# Fitting a minibinder to the strands and helix of Endoribonuclease L-PSP

A surface built from β-strands and a helix poses two chemical problems at once. Exposed backbone groups need hydrogen-bond partners when water is displaced, and the side chains beside them need neighbours of suitable shape and polarity. A 93-residue minibinder faced such a surface on Endoribonuclease L-PSP from Pseudomonadota. Nothing here was measured experimentally: all structures and binding effects were computational predictions.

Target sequence: MFISGQVAMKENGEIEAGGIEAQTRKTMENLIAALALADCTLDDVAKVGVWLDDPRDFWTFNRVYASYFPNGGPARSTVRSQIMVDAKVEIDAVVYKPLG

Starting binder: HRLIAELRLRNGGGTRITLVFYYEDPDGTIYTYDVEVEISKTADGKVKIDILVIAESNISEAEVEEFAARLVDRAREFFGEDAIVTVTWVIEQ

This is the structural model for those sequences.
Amino acid sequence: MFISGQVAMKENGEIEAGGIEAQTRKTMENLIAALALADCTLDDVAKVGVWLDDPRDFWTFNRVYASYFPNGGPARSTVRSQIMVDAKVEIDAVVYKPLG
Amino acid sequence: HRLIAELRLRNGGGTRITLVFYYEDPDGTIYTYDVEVEISKTADGKVKIDILVIAESNISEAEVEEFAARLVDRAREFFGEDAIVTVTWVIEQ
Repeated sequence: MFISGQVAMKENGEIEAGGIEAQTRKTMENLIAALALADCTLDDVAKVGVWLDDPRDFWTFNRVYASYFPNGGPARSTVRSQIMVDAKVEIDAVVYKPLG
Repeated sequence: HRLIAELRLRNGGGTRITLVFYYEDPDGTIYTYDVEVEISKTADGKVKIDILVIAESNISEAEVEEFAARLVDRAREFFGEDAIVTVTWVIEQ
């Protein structure tokens, strides 16, 4: 299973207005909600892709992101890239959960 | 064994989530569900989740209905039992 392109989006459709810390938390909350719909948790995530609009946000982003994986996390790639919506961070995930 | 899902966020300023579920049966046949989820709030503040399921033509109506029912259950479990969840499904071709 693959999860692609999560951004910090409120339930009313608006992008979270805060800085990188707030947007990272909201993006992770959106990812967790998506995982729950797939009967998955962060522990089922095999790989994460991260896109940052501003590379100067990296260390603040990384501090918040790492808090969701206290025992380490999946393989991650992080790149600087312009994001199609007005957002500071976008995250996608690949999930693998055998049903056998 | 079956793979579970690929999730994609569609951009557009909304709270839309795209999930792609891949299921592989023991003979290697892959069944695909494309799922679009829109999350909003009602005027009285309840969470509303609108789900569209697009199933491949090799998936039976009974299988799609069961899959859709599971999504509704998971949405209510995560967002609360008072969340308003709607599901619509189609089978391609």

In the starting model, Leu7 and Leu9 on the binder's first strand made backbone hydrogen bonds with target Ser4 and Gly5. The binder's helix set Arg74 and Phe78 against the target helix, around Ile32 to Leu37. Each variant was made from the running best and compared with it.

## H1Y/A5Y/L9S

H1Y/A5Y/L9S underperformed the start in silico and was dropped. Tyrosines replaced lightly engaged residues at the binder's N-terminus and on its first strand, while serine replaced a leucine that had rested against target Gly5, Gln6 and Val7. The variant could not be placed reliably, so its contacts offered no explanation.

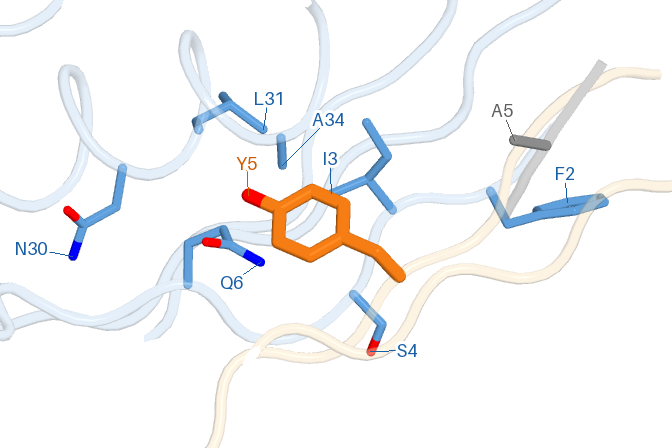
A5Y overlaid on the earlier pose, with the old side chain gray, the new one orange and target residues, including Phe2, Ile3 and Ser4, blue. Throughout, dashed lines are the polar contacts of just the one model drawn; the text follows the consensus of the predictions, so the two can differ.

## A5V/N11P/R74N

A5V/N11P/R74N was predicted to be advantageous and became the running best. Binder Val5 only grazed the target, as alanine had, and Pro11 gave up the loop's contact with target Met84 and Val85. On the binder helix, Asn74 kept arginine's hydrogen bond to the backbone of target Leu37 but no longer touched Asp39. These contacts did not account for the gain.

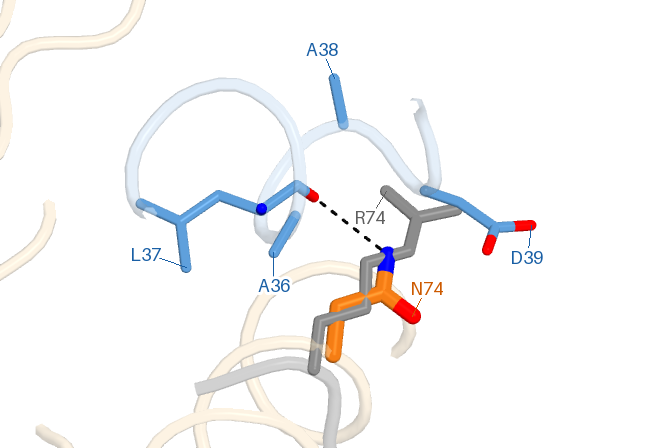
R74N beside target Ala36, Leu37, Ala38 and Asp39.

## G13H/L19V/F78L

G13H/L19V/F78L was predicted to be severely damaging. Binder Gly13, in a loop, and Leu19, on the second strand, had made only glancing contacts, whereas Phe78 had covered target Ile32, Ala33 and Ala36. Shrinking two side chains facing the target helix may have loosened the fit, but no dependable pose emerged.

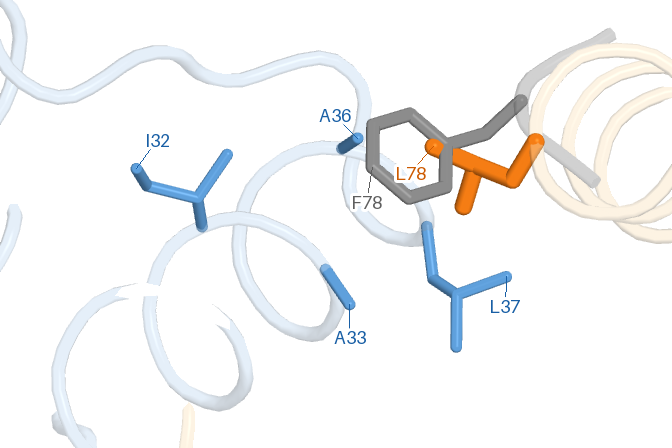
F78L with target Ile32, Ala33, Ala36 and Leu37.

## L19M

L19M outperformed the running best in silico and was carried forward. Leucine had merely brushed target Ala34 and Leu37, while methionine settled against Ala34, probably because its longer, flexible chain reached the helix more easily.

The pose also shifted. In the new model, the binder's first strand ran along the target's C-terminal strand, with binder Val5, Leu7 and Leu9 bonded backbone to backbone with target Val95, Ala93 and Ile91. Binder His1 gained a hydrogen bond to the backbone of target Leu99.

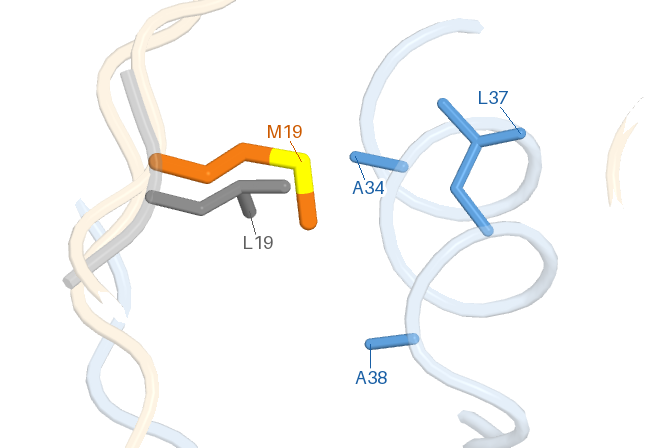
L19M next to target Ala34, Leu37 and Ala38.

## L9V/G13P/L71R

L9V/G13P/L71R underperformed in silico. Binder Leu9 had touched target Asn30 and Leu31; valine met Gln6 and Asn30 and lost the backbone bond to Ile91. Binder Pro13 remained peripheral, and Arg71, on the helix, formed a salt bridge with target Asp39 and a hydrogen bond to Leu37. The new polar contacts apparently did not offset the disturbed strand pairing.

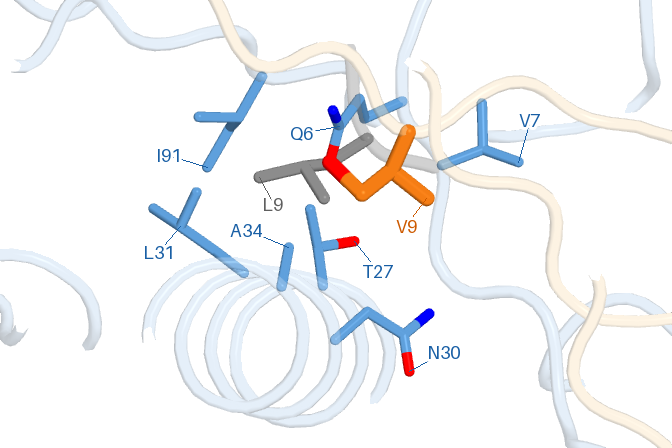
L9V among target Gln6, Asn30, Leu31 and Ile91.

## V5I/L7E/G12F

V5I/L7E/G12F underperformed by a wide margin in silico. The pose moved, with binder positions 5 and 7 leaving target Val95 and Ala93 for the region of Met1 and Phe2, and binder Phe12 found no lasting partner. Binder Leu7 had nestled against target Ala34, Leu35 and Ala93, a nonpolar patch where burying glutamate would plausibly be costly, though that change was not tested alone.

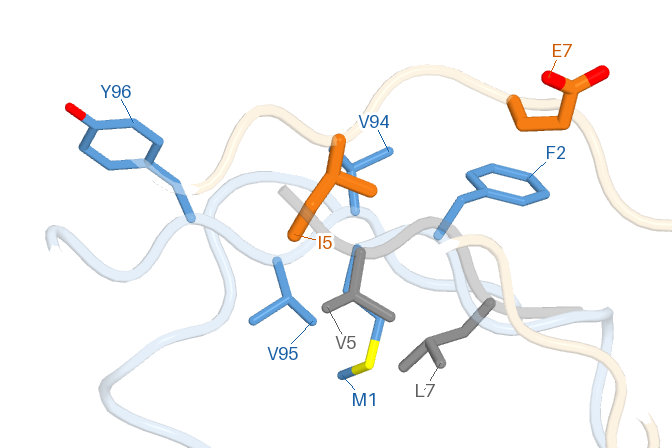
L7E/V5I, with the old binder overlaid on the new pose, near target Met1, Phe2 and Val95.

## H1S

H1S was predicted to be tolerated, with no clear difference, so the running best kept histidine. Serine lost the ring's packing and side-chain hydrogen bond with target Leu99 but preserved the bond between the backbones. The terminal side chain therefore seemed to contribute little.

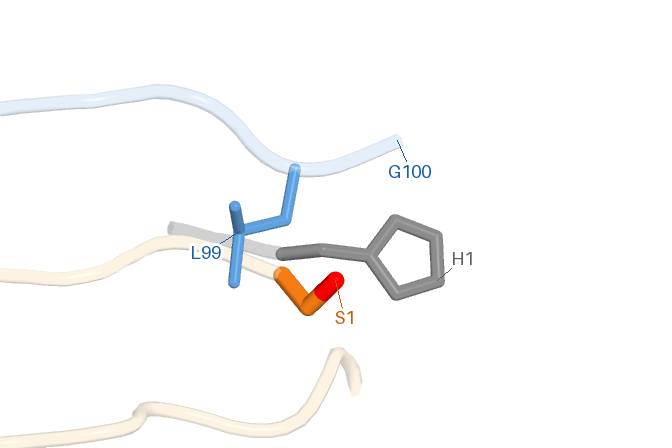
H1S beside target Leu99 and Gly100.

## R8I/F78L/F79A

The prediction for R8I/F78L/F79A was that it would be damaging. Binder position 8 stayed at the fringe of the interface. On the binder helix, Leu78 touched target Ala33 and Leu37 but gave up Ile32 and Ala36, and Ala79 lost phenylalanine's contact with Ala33. Removing both rings probably left the target helix less well covered.

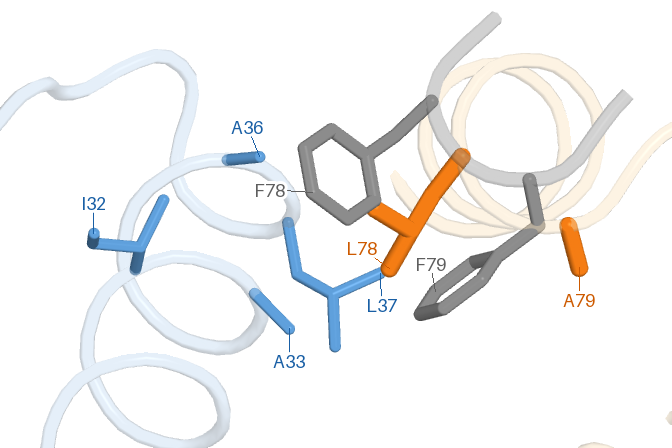
F78L/F79A facing target Ile32, Ala33, Ala36 and Leu37.

## R8E/L9T/F78I

In silico, R8E/L9T/F78I underperformed the running best. In a shifted pose, binder Thr9 bonded to the backbone of target Gly5 in place of Ile91, and binder Leu7 lost its pairing with target Ala93. Binder Glu8 skimmed target Phe2 and Ser4, while Ile78 moved onto target Ala36 and Leu37. Either the strand or the helix changes could have been responsible.

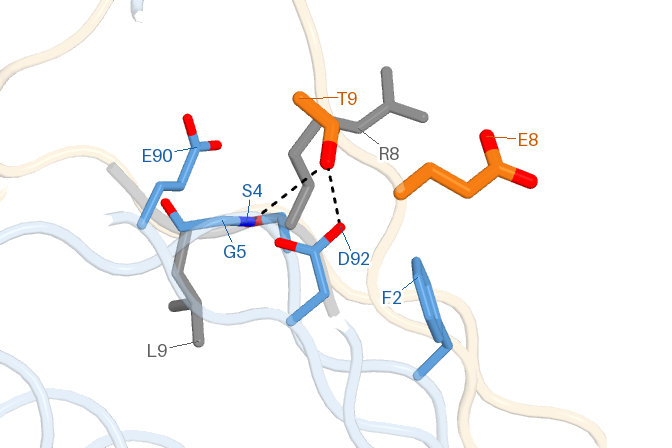
L9T/R8E, with the old binder overlaid on the new pose, near target Phe2, Ser4, Gly5 and Glu90.

## L9N

L9N alone was predicted to be damaging. Asparagine abandoned leucine's contacts with target Asn30, Leu31 and Ile91 and hydrogen-bonded to the backbone of Gly5. The pose shifted too, with binder Leu7 pairing with target Ser4 instead of Ala93, much as at the start. This suggested that a nonpolar side chain at binder position 9 helped hold the C-terminal pairing.

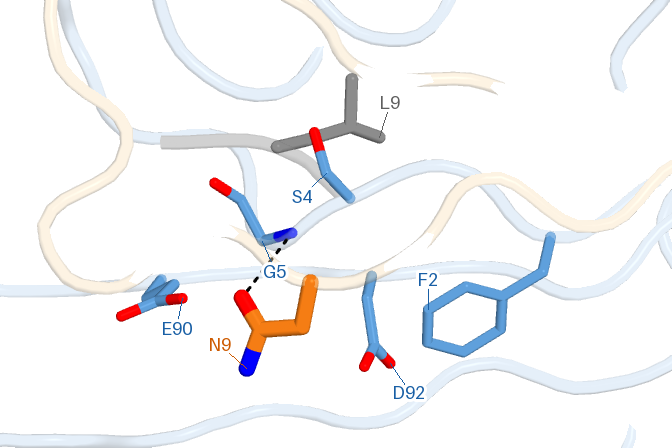
L9N, with the old binder overlaid on the new pose, near target Ser4, Gly5 and Glu90.

## M19T

M19T underperformed heavily in silico. Threonine lost methionine's contact with target Ala34, and binder His1 lost its side-chain bond to target Leu99. A short, branched, partly polar residue probably could not span the gap between the binder's second strand and the target helix.

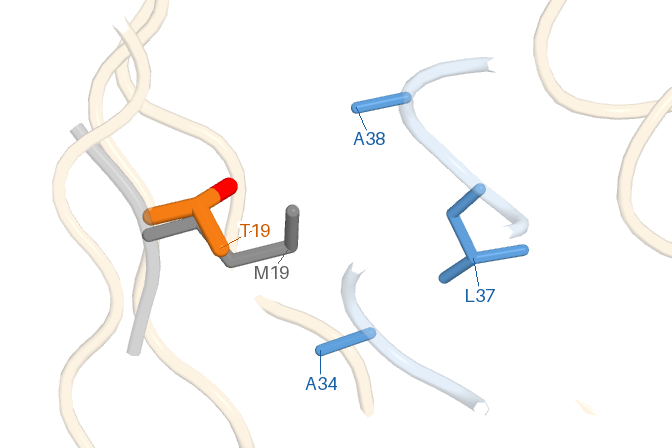
M19T opposite target Ala34, Leu37 and Ala38.

## G12A

G12A came out neutral in silico and was not kept. The loop glycine had lightly touched target Ile15 and Glu16, whereas alanine made no consistent contact. Binder His1 again lost its side-chain bond to target Leu99, a further sign that this bond was dispensable.

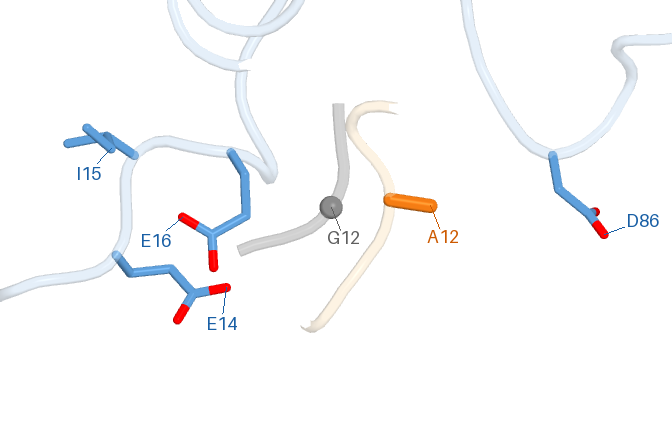
G12A near target Glu14, Ile15 and Glu16.

## H1S/L7I/L9V

H1S/L7I/L9V outperformed the running best in silico and replaced it. Binder Ile7 retained contact with target Ala34 and Leu35 and traded packing on Ala93 for Leu31. Binder Val9 reached target Thr27 as well as Asn30 and Leu31. The backbone bonds to target Leu99, Ala93 and Ile91 all survived.

Because H1S alone had been neutral, the strand changes were the likelier source of the gain. Isoleucine and valine are β-branched, a shape that suits strands. L9V had also appeared in an underperforming variant, however, so its value may have depended on its neighbours.

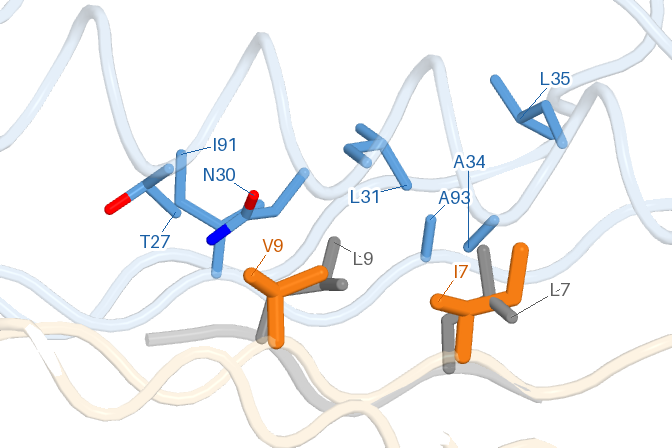
L7I/L9V among target Thr27, Leu31, Ala34, Leu35, Ile91 and Ala93.

## I4L/G13N/M19V

I4L/G13N/M19V was predicted to be highly damaging. Binder Ile4 had lain against target Tyr96, but leucine only grazed Val94 and Val95. Binder Asn13 had no stable partner, and Val19 scarcely reached target Ala34. That echoed M19T and again hinted at a need for length, although the loss at position 4 may also have mattered.

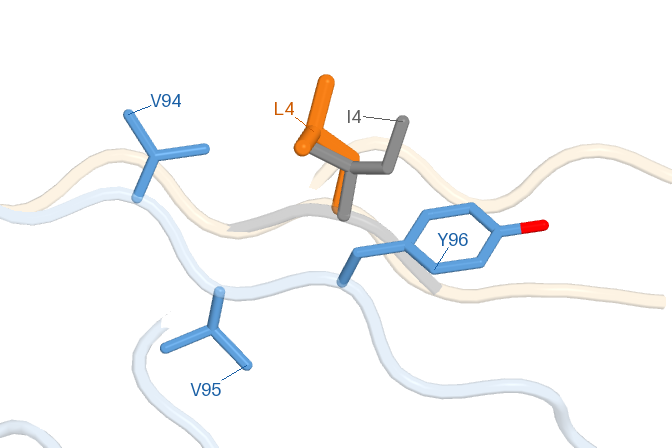
I4L alongside target Val94, Val95 and Tyr96.

## D34T/V47T/F78I

D34T/V47T/F78I underperformed in silico. Binder positions 34 and 47, on the third and fourth strands, made no lasting target contact before or after. Ile78 left target Ile32 and Ala33 to sit on Ala36 and Leu37, and binder Phe79 lost Ala33 too. A salt bridge appeared between binder Arg70 and target Asp39, but seemingly did not make up for the altered packing.

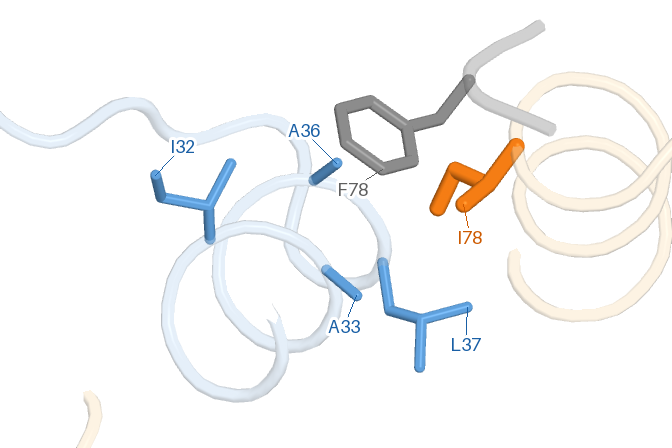
F78I with target Ile32, Ala33, Ala36 and Leu37.

## L52T/L71R/F78I

L52T/L71R/F78I was predicted to be damaging. Position 52, on the binder's fourth strand, stayed out of the interface. Binder Arg71 exchanged leucine's packing on target Leu37 for a hydrogen bond to its backbone and a salt bridge with Asp39. Ile78 again let go of target Ile32 and Ala33, perhaps because isoleucine lacks the broad face of a ring.

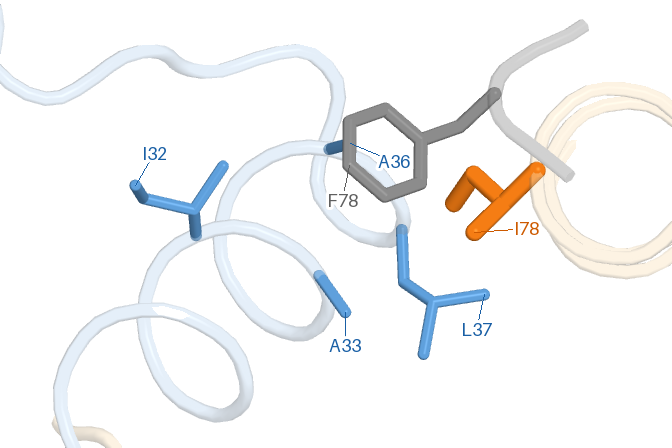
F78I beside the target helix at Ile32, Ala33, Ala36 and Leu37.

## G13P/L71R/F78I

G13P/L71R/F78I also underperformed in silico. Binder Pro13 lost glycine's faint contact with target Glu14 and Glu16, while Arg71 and Ile78 behaved as before. As in the previous two variants, binder Ile17 and Phe79 came away from target Asn30 and Ala33. The shared pattern pointed to F78I without isolating it.

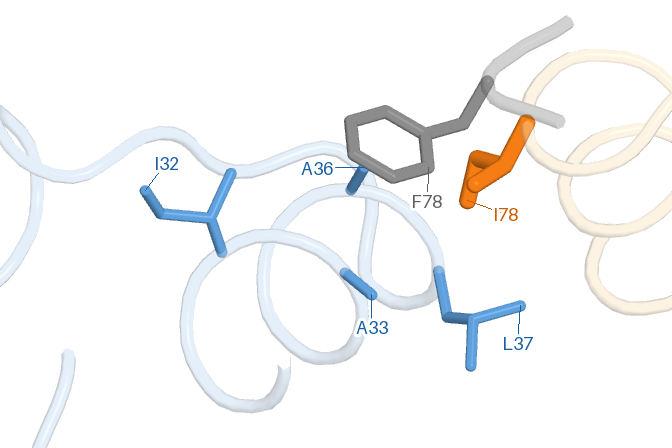
F78I facing target Ile32, Ala33, Ala36 and Leu37.

## L3I/V9L/P11S

L3I/V9L/P11S was predicted to be damaging. On the first strand, binder Ile3 kept leucine's contacts and added packing on target Lys97, while Leu9 had the same partners as valine. Binder Pro11 had rested on target Ala87, Val89 and Glu90; serine hydrogen-bonded to Gln23 and the backbone of Lys88 and Val89. The contacts did not explain the decline, though losing proline's rigidity or valine's strand preference might have contributed.

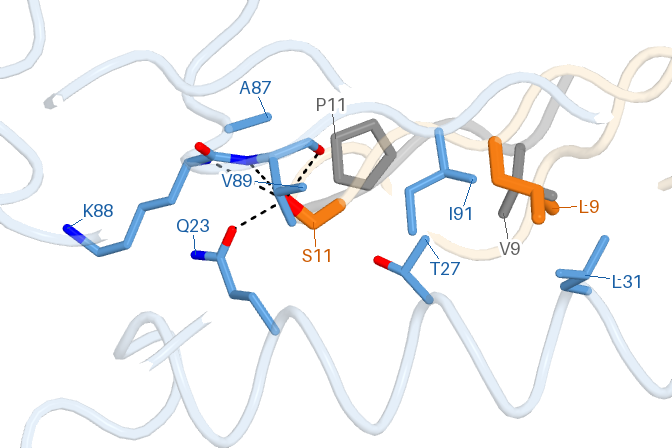
V9L/P11S near target Gln23, Thr27, Leu31, Val89 and Ile91.

## The final design: H1S/A5V/L7I/L9V/N11P/L19M/R74N

The best design overall combined A5V/N11P/R74N, L19M and H1S/L7I/L9V. It far outperformed the start in silico, and its interface was predicted with confidence.

Final binder: SRLIVEIRVRPGGGTRITMVFYYEDPDGTIYTYDVEVEISKTADGKVKIDILVIAESNISEAEVEEFAARLVDNAREFFGEDAIVTVTWVIEQ

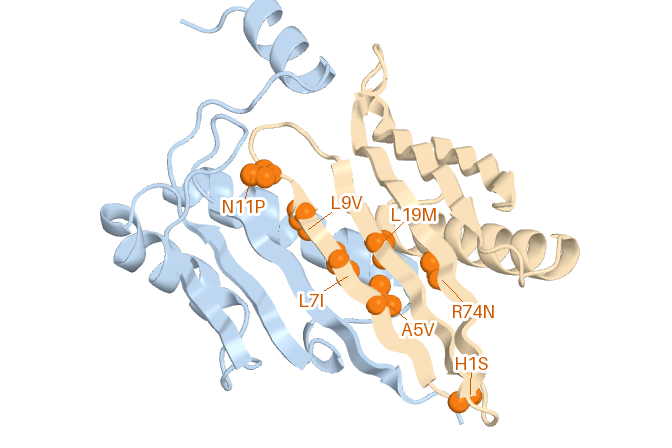
The final complex, with the target pale blue, the binder pale orange and side chains that differ from the start as orange spheres.

## What this target wants from a binder

The predictions favored a binder that paired with the target's C-terminal strand while covering the adjacent helix. Binder positions 1, 3, 5, 7 and 9 made backbone bonds to target Leu99, Lys97, Val95, Ala93 and Ile91. Positions 7 and 9 did best with nonpolar, β-branched side chains near target Leu31, while position 1 accepted histidine or serine. Binder Ile4 lay against target Tyr96, and binder Arg8 formed a salt bridge with target Glu90.

Over the helix, the models preferred a long, flexible methionine at binder position 19 to reach target Ala34. They also favored keeping binder Phe78 and Phe79 around target Ala33: every variant replacing Phe78 underperformed, although none changed it alone.

The predictions argued against polar or charged residues at binder positions 7 and 9, short ones at 19 and aliphatic substitutes at 78. Added salt bridges to target Asp39 never rescued a variant whose strand pairing or helix packing had been disturbed.